A tryptophan on a loop marks one end of this binding site on a bacterial phasin domain-containing protein. The rest is mostly helical, with charged side chains set among tyrosines, prolines and a valine. The binder is a 94-residue minibinder. All structures and binding effects here are predictions, not measurements, and may be mistaken.

Target: MNIEQHMAAATRIERSLQKCTVQDWEMKIEGAMLAGTHWLNATLHRMGVTQPAADVFHSYLLTVNEYRRLCVAADETVRALSEIEDLRPPFVRGNWQGAQAAADRALALLSAIRVKVTQAG

Starting binder: GLSKEVSEEIQAELLKLLAALRELRSEDFSLEEMKEILSSIIKRMGKIGVFPDPESSSYLRYLADRIKSEKEADKLIYILRQWVIDFMENHPSR

Co-folded model of the target and the binder:
Amino acid sequence: MNIEQHMAAATRIERSLQKCTVQDWEMKIEGAMLAGTHWLNATLHRMGVTQPAADVFHSYLLTVNEYRRLCVAADETVRALSEIEDLRPPFVRGNWQGAQAAADRALALLSAIRVKVTQAG
Amino acid sequence: GLSKEVSEEIQAELLKLLAALRELRSEDFSLEEMKEILSSIIKRMGKIGVFPDPESSSYLRYLADRIKSEKEADKLIYILRQWVIDFMENHPSR
Repeated sequence: MNIEQHMAAATRIERSLQKCTVQDWEMKIEGAMLAGTHWLNATLHRMGVTQPAADVFHSYLLTVNEYRRLCVAADETVRALSEIEDLRPPFVRGNWQGAQAAADRALALLSAIRVKVTQAG
Repeated sequence: GLSKEVSEEIQAELLKLLAALRELRSEDFSLEEMKEILSSIIKRMGKIGVFPDPESSSYLRYLADRIKSEKEADKLIYILRQWVIDFMENHPSR
């Protein structure tokens, strides 16, 4: 997926997230992860770190060397996205208390990703 | 027993353990530093009851101490992450 396709997808998902209510904590966390992944790939492609044929998914599947290489290029974005990904097991799958606060955290991390990616270009 | 009280303290420690596993990949640790951190993480997981038996904790710590490459560390990081998230998913607070 090319840069423009990623940025368009991220923007559409963020627009949908604006319609979420306090009851939509699962969608907020899932949507933040999905939109954040699109922002990450857009910036990695723009920087020439990855090609459109080789999108990065699920940072927790990366080896240490792969993760660190992405961190050299896009440290704040990779770290923020991996934190969003780690909110899913307890608050989406595990139904832990505090899911609304976790959803708010996910959206704050997503906003930081978007600002970083859109200001760099 | 008193799963709710233990669950809240255990939940906080599980989040810290997951963050520690996440940071292990993002910080510039030497292999020796990674081995020490992994051994500490396994001990902490055992204390809160993530493992079904004490033999699992002992064996994983043995493996951590004998890591010879980043590839072996990658495998153990992934395994420990799976133990943590499986525990989180099977111990809901609601």

At the start, binder Gln11, Leu14, Leu15 and Met88 gather around target Trp96, while binder Arg22 and Arg81 form salt bridges with target Asp86. Helices 1 and 4 of the binder supply most contacts. Each step applies swaps to the parent sequence, meaning the best binder so far.

Step 1 makes Val6Ala/Phe29Leu/Ser93Asn, and predicted affinity increases. In the binder's tail, Asn93 gives up the serine's contacts with target Trp96 and Gln97. Position 6 has no steady partner, and position 29 only grazes target Arg68 either way. The contacts do not explain the gain, but all three swaps enter the parent sequence.

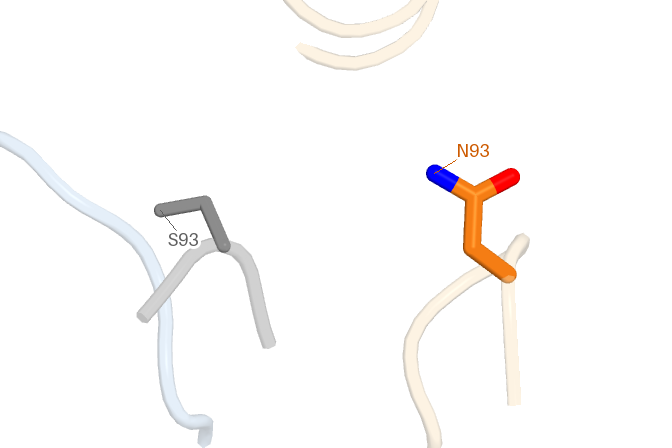
Ser93Asn, with the old binder laid onto the new pose: old side chain gray, new orange, and target residues, blue elsewhere, too distant to draw. The close-ups each come from a single predicted structure, whose polar contacts are dashed; some don't hold up in repeat predictions, and the text doesn't count them.

With Ser26Glu/Leu29Met/Met34Arg in step 2, the modelled interaction gets much weaker. Glu26 gains a salt bridge to target Arg79, but Arg34 on helix 2 puts positive charge beside target Arg68, which loses its bonds to binder Glu27 and Glu70. Repulsion may outweigh the new pairing.

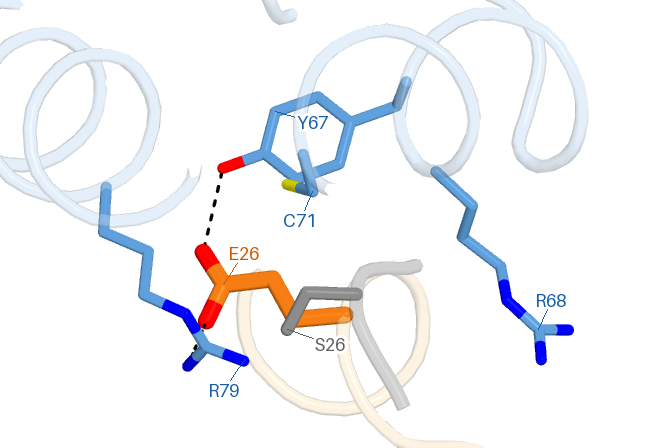
Ser26Glu beside target Tyr67, Arg68, Cys71 and Arg79.

Step 3 tries Lys4Tyr/Gln11Arg/Arg81Tyr, and predicted affinity decreases sharply. No reliable binding arrangement emerges. Binder Arg81 normally rests on target Tyr60 and pairs with target Asp86, so losing its charge is a plausible cause, though the other swaps may contribute.

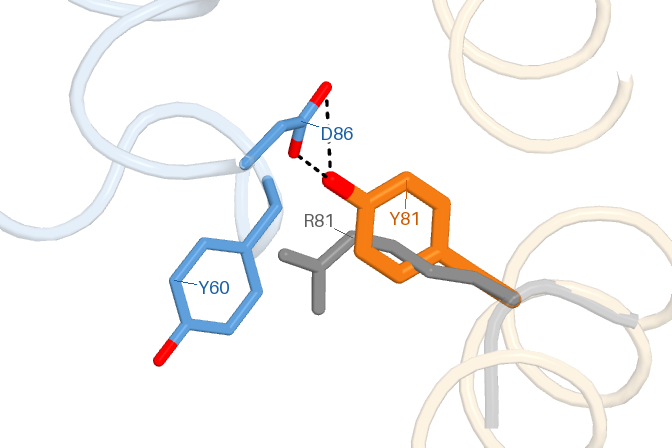
Arg81Tyr with target Tyr60 and Asp86.

Leu18Tyr/Tyr78Met, in step 4, makes the modelled interaction far weaker. Tyr18 on helix 1 hydrogen-bonds to target Asp86 and reaches target Pro89, yet binder Arg81 comes off target Tyr60. The larger ring may displace its neighbours. Position 78 stays marginal to the interface.

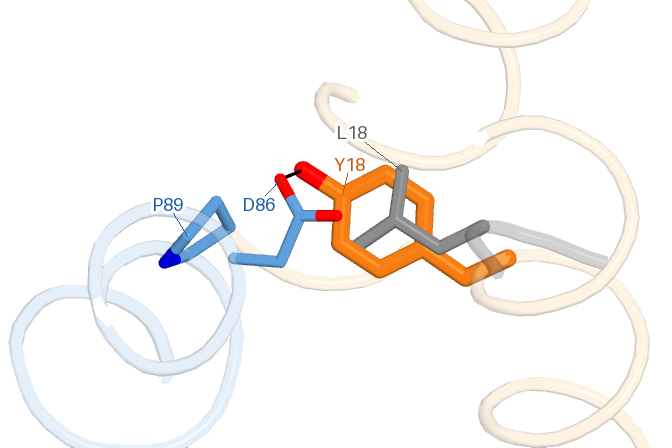
Leu18Tyr with target Asp86 and Pro89.

In step 5, Gln11Phe/Arg22Tyr/Glu89His greatly decreases predicted affinity, and the binder cannot be placed with confidence. The swaps remove the charged partners of target Asp86 and Arg93 at positions 22 and 89, which could leave the helices poorly anchored.

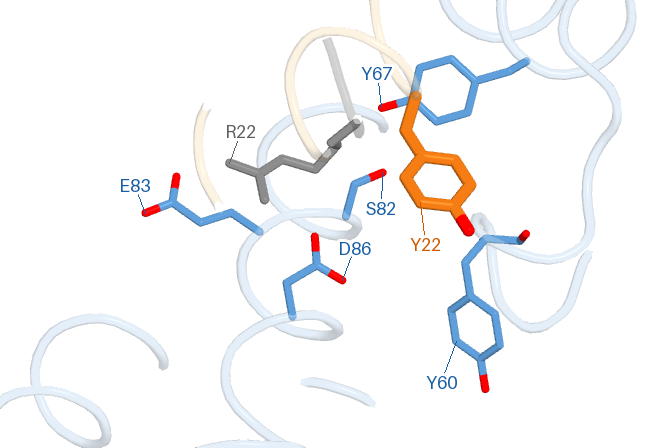
Arg22Tyr laid onto the earlier pose, near target Ser82, Glu83 and Asp86.

Step 6 introduces Leu18Lys/Met88Phe, and the modelled interaction gets much weaker, with no dependable pose. A charge replaces the leucine lying against target Asp86, and a rigid ring replaces the flexible methionine on target Pro90 and Trp96. Either might spoil the fit.

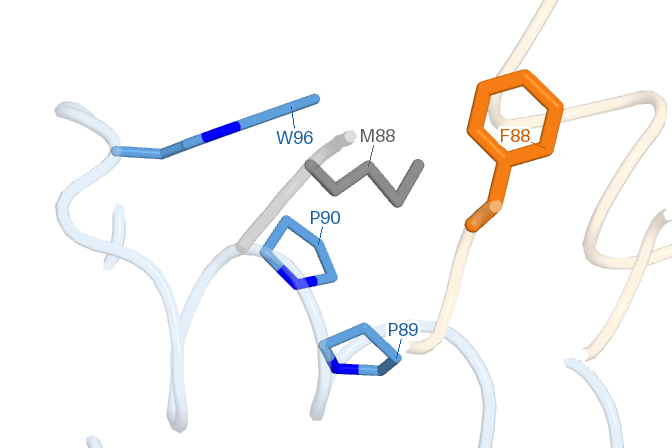
Met88Phe laid onto the earlier pose, with target Pro89, Pro90 and Trp96.

After Gln11Phe/Tyr78Leu in step 7, predicted affinity decreases steeply. Phe11 keeps target Trp96 and adds target Pro90 and Phe91, but binder Leu15 loses its hold on the tryptophan. Leu78 only brushes target Tyr60. The added ring may crowd the existing cluster, or the tyrosine may matter more than its light contact suggests.

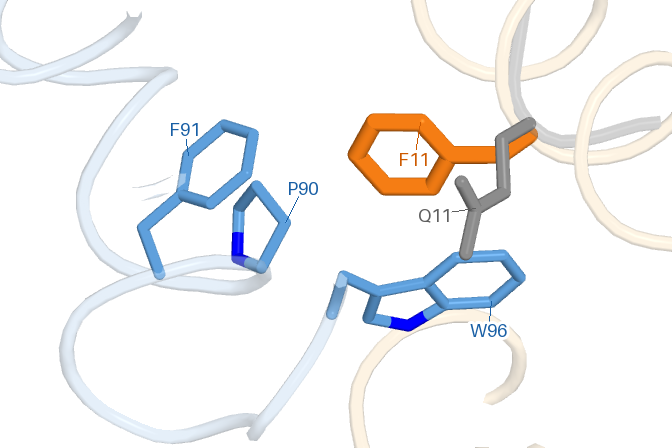
Gln11Phe among target Pro90, Phe91 and Trp96.

Step 8 brings Asp28Asn/Glu70Leu/Ile85Thr, and the modelled interaction gets stronger. Leu70 on helix 4 surrenders a hydrogen bond to target Asn65 and a salt bridge to target Arg68, while Thr85 still sits on target Pro89. Elsewhere, the backbones of binder Ser26 and Leu29 bond to target Arg79 and Arg68 respectively, and binder Met34 meets target Val64. This end of the binder may be seating better. All three swaps are carried forward.

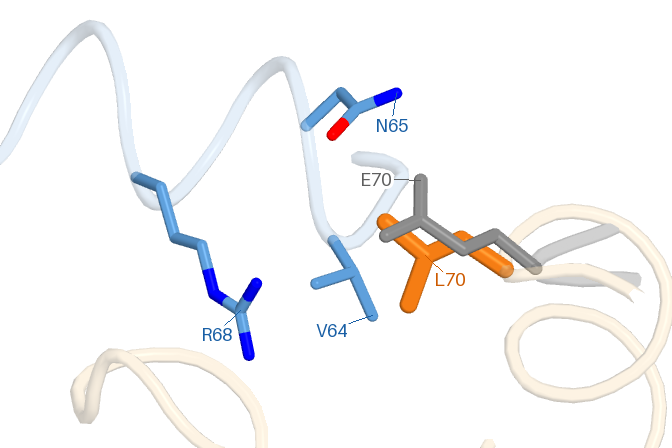
Glu70Leu near target Val64, Asn65 and Arg68.

Leu18Phe/Arg25Met in step 9 gives a large decrease in predicted affinity. Met25 still lies against target Val64 and Tyr67, but cannot donate the arginine's hydrogen bonds to the backbone of target Ser59 and Leu62. Phe18 adds contact with target Pro89. Nonpolar packing alone appears insufficient at position 25.

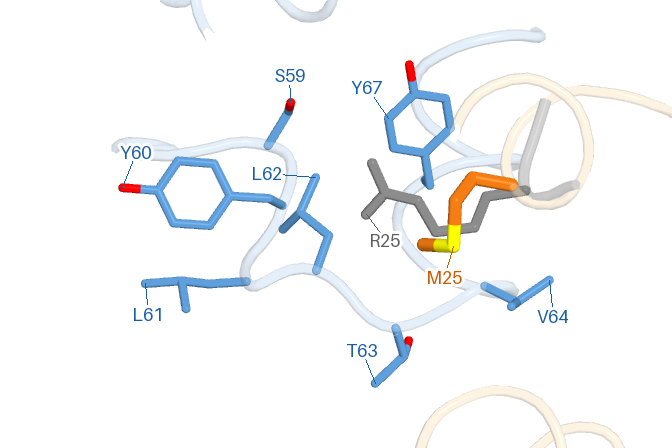
Arg25Met with target Ser59, Leu62, Val64, Tyr67 and their neighbours.

Step 10 applies Glu23Asp/Glu27Arg/Asp74Ile, and the modelled interaction gets far weaker. Asp23 preserves the salt bridge to target Arg79. However, Arg27 drops a backbone bond to target Arg68, and Ile74 touches target Val64 without the aspartate's hydrogen bond to its backbone. These lost polar links are the likelier causes.

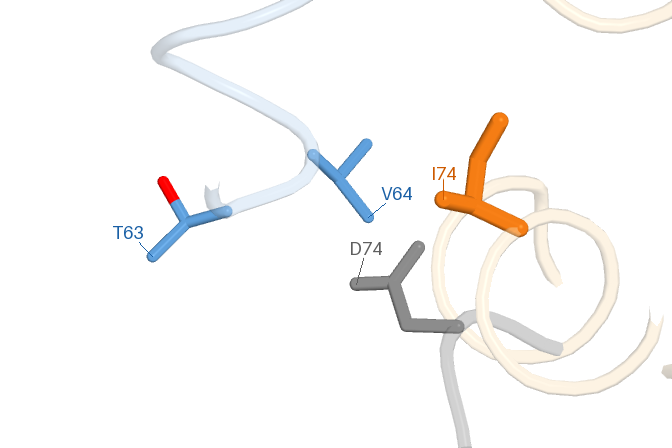
Asp74Ile with target Thr63 and Val64.

With Leu18Phe/Gly46Ala in step 11, predicted affinity decreases. Phe18 again spans target Asp86 and Pro89, and position 46 has no steady target contact, so the ring's bulk is the main suspect. The loss is smaller than in step 9, suggesting that Arg25Met carries a cost of its own.

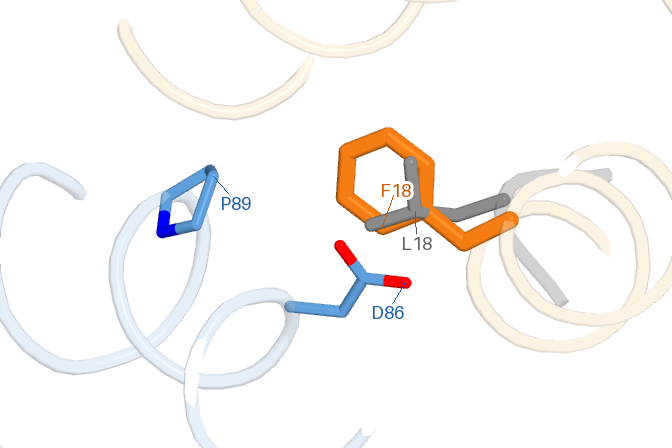
Leu18Phe with target Asp86 and Pro89.

Step 12 makes Ser26Asp/Asn28Asp/Met88Leu, and the modelled interaction gets weaker. Asp26 forms a salt bridge with target Arg79, and Leu88 retains the methionine's partners, although binder Leu15 leaves target Trp96. As in step 2, pairing an acid with that arginine comes with no net benefit.

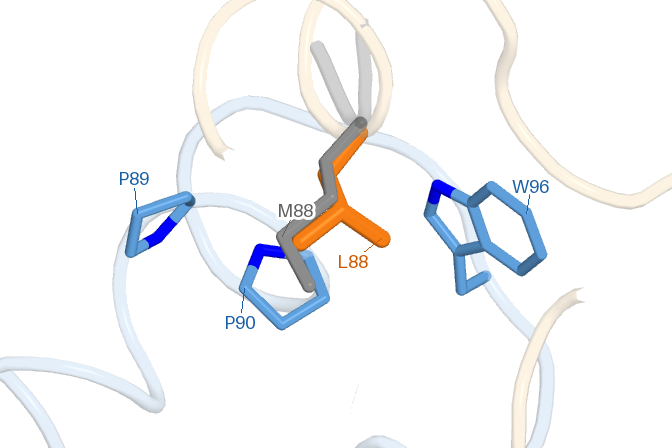
Met88Leu against target Pro89, Pro90 and Trp96.

In step 13, Leu18Glu/Arg81Glu decreases predicted affinity sharply and leaves the binder's placement uncertain. Both positions face target Asp86 in the parent sequence. The swaps remove a salt-bridge partner and put two acids beside another, so repulsion is a likely explanation.

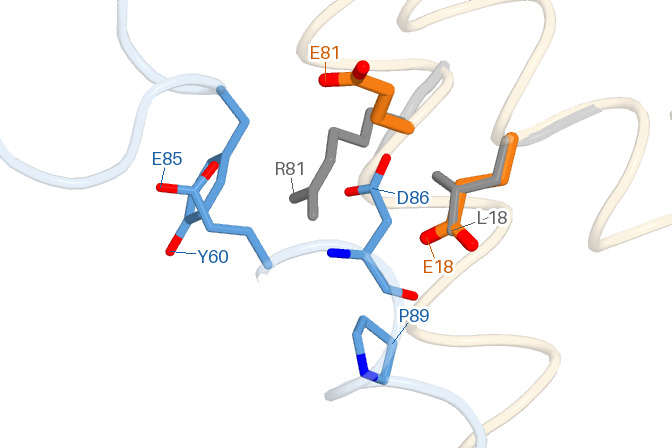
Arg81Glu and Leu18Glu laid onto the earlier pose, with target Tyr60, Glu85, Asp86 and Pro89.

Step 14 tries Thr85Tyr/Met88Phe/Glu89Trp, and the modelled interaction becomes much weaker. These helix 4 aromatics keep the old packing partners, and Tyr85 adds a hydrogen bond to target Asp86. Yet binder Leu14 and Leu15 both lose target Trp96, as though the added bulk pushes helix 1 away.

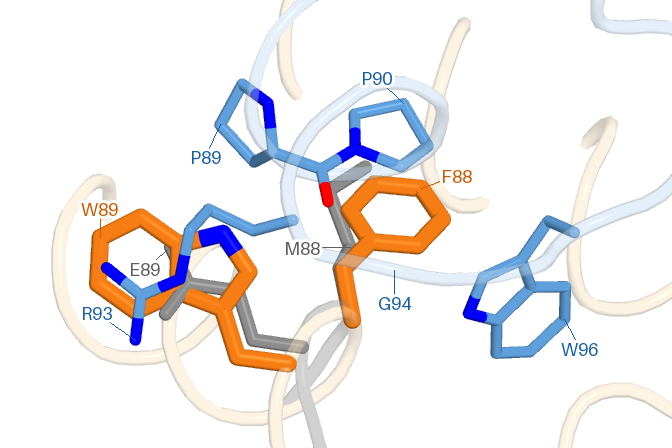
Met88Phe and Glu89Trp with target Pro89, Pro90, Arg93 and Trp96.

Under Asp74Phe/Met88Ala/Glu89Phe in step 15, predicted affinity decreases greatly. The short Ala88 reaches target Trp96 but neither proline, Phe89 loses target Pro89, and Phe74 cannot bond to the backbone of target Val64. Both ends of helix 4 seem to lose their grip, despite new contacts from binder Leu15.

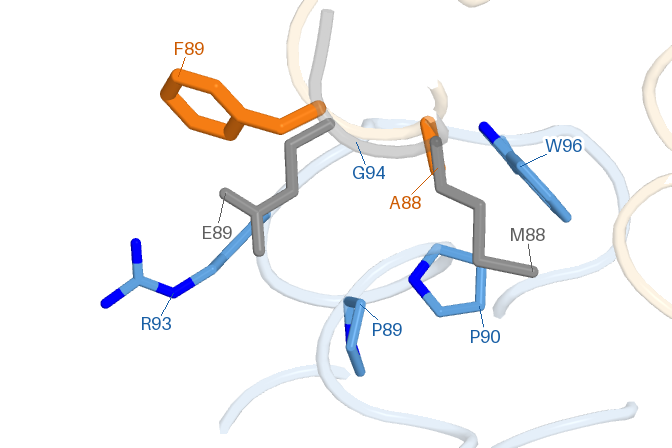
Met88Ala and Glu89Phe with target Pro89, Pro90, Arg93 and Trp96.

Step 16 introduces Arg25Tyr/Leu70His, and the modelled interaction gets far weaker. Both new residues hydrogen-bond to target Arg68, Tyr25 through its backbone. Like methionine, though, tyrosine misses the backbone of target Ser59 and Leu62, which again points to the value of the arginine's tip.

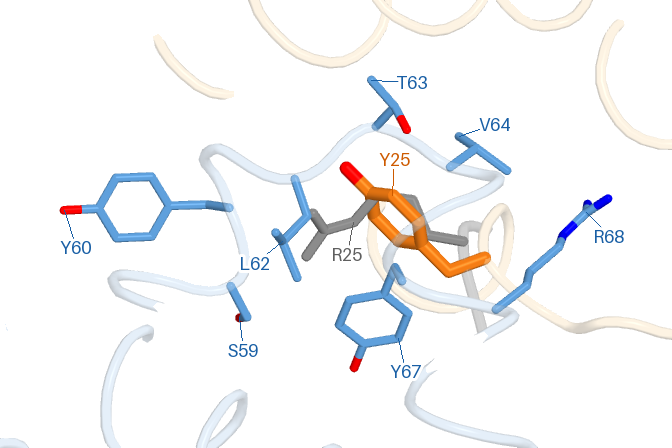
Arg25Tyr with target Ser59, Leu62, Val64, Tyr67 and Arg68.

Met34Val/Leu70Arg/Arg94Gln, in step 17, brings a steep decrease in predicted affinity. The shorter Val34 no longer reaches target Val64. Arg70 sits near target Arg68, which loses its bond to the backbone of binder Leu29. Like charges may be repelling here, echoing step 2.

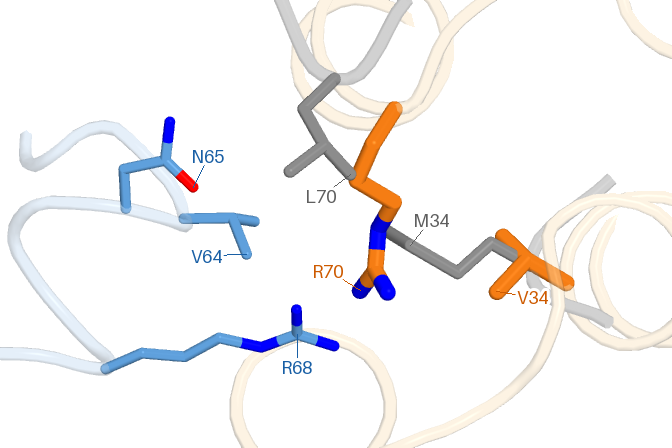
Leu70Arg and Met34Val near target Val64, Asn65 and Arg68.

Step 18 applies Leu15Ala/Leu18Ile/Arg22Gln, and the modelled interaction gets much weaker, with no trustworthy pose. Helix 1 has its side chain at target Trp96 trimmed, while opposite target Asp86 one residue is reshaped and another neutralised. Their effects cannot be separated.

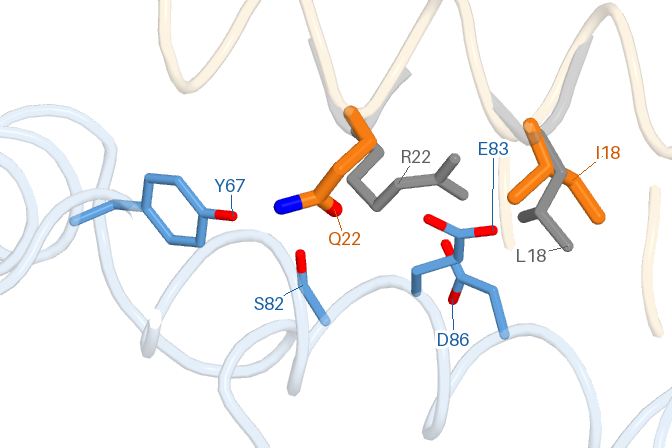
Arg22Gln and Leu18Ile laid onto the earlier pose, with target Tyr67, Ser82, Glu83 and Asp86.

With Ser26Ala/His91Phe in step 19, predicted affinity increases. Ala26 stays against target Tyr67 but sheds the serine's hydrogen bonds to target Arg79. Phe91, like the histidine, only skims target Trp96. The contacts offer no clear reason, though alanine may stabilise the end of helix 1. Both swaps are kept.

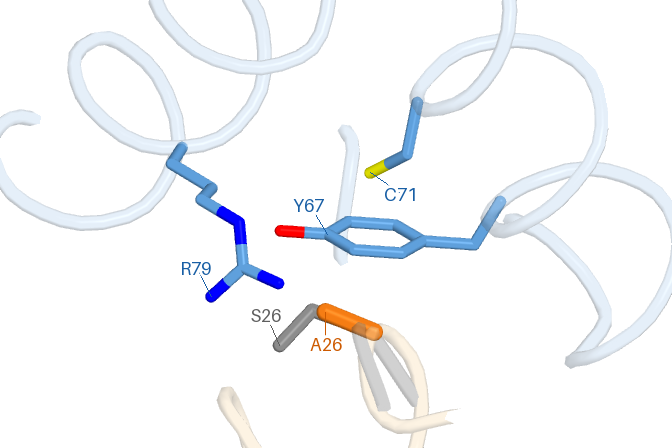
Ser26Ala with target Tyr67, Cys71 and Arg79.

The best design combines the swaps of steps 1, 8 and 19. Its interface is confidently modelled, and its predicted affinity is far above that of the starting binder.

Final binder: GLSKEASEEIQAELLKLLAALRELRAENLSLEEMKEILSSIIKRMGKIGVFPDPESSSYLRYLADRIKSLKEADKLIYILRQWVTDFMENFPNR

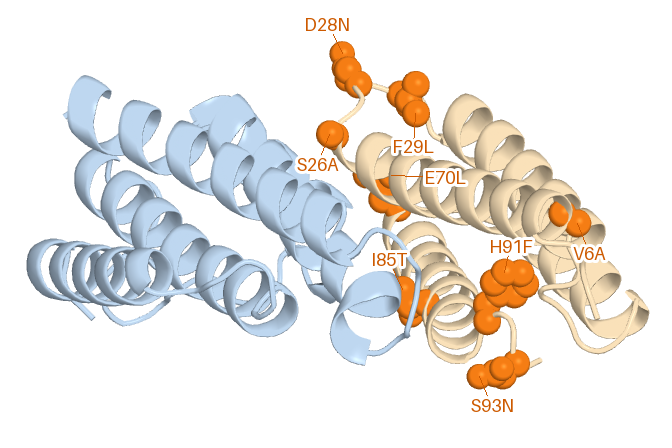
The final complex, with the target pale blue, the binder pale orange and side chains that differ from the start as orange spheres.

The predictions favor a binder that holds three patches, although every step combines swaps, so single-position preferences are inferences. At target Asp86, they favor arginines at binder positions 22 and 81, with leucine at 18. Around target Trp96, they favor binder Gln11, Leu14 and Leu15, plus a flexible Met88 that also covers target Pro89 and Pro90. Along the target stretch from Ser59 to Arg68, they favor side chains that bond to the target's backbone, namely binder Arg25 and Asp74, supported by nonpolar Met34 and a small Ala26. Binder Glu23 and Glu89 add salt bridges to target Arg79 and Arg93.

The changes to avoid, on these predictions, are positive charge near target Arg68, acids facing target Asp86 or at binder position 26, and aromatic rings at binder positions 11, 18, 88 and 89. An extra contact seems a poor trade when it disturbs one of the three patches.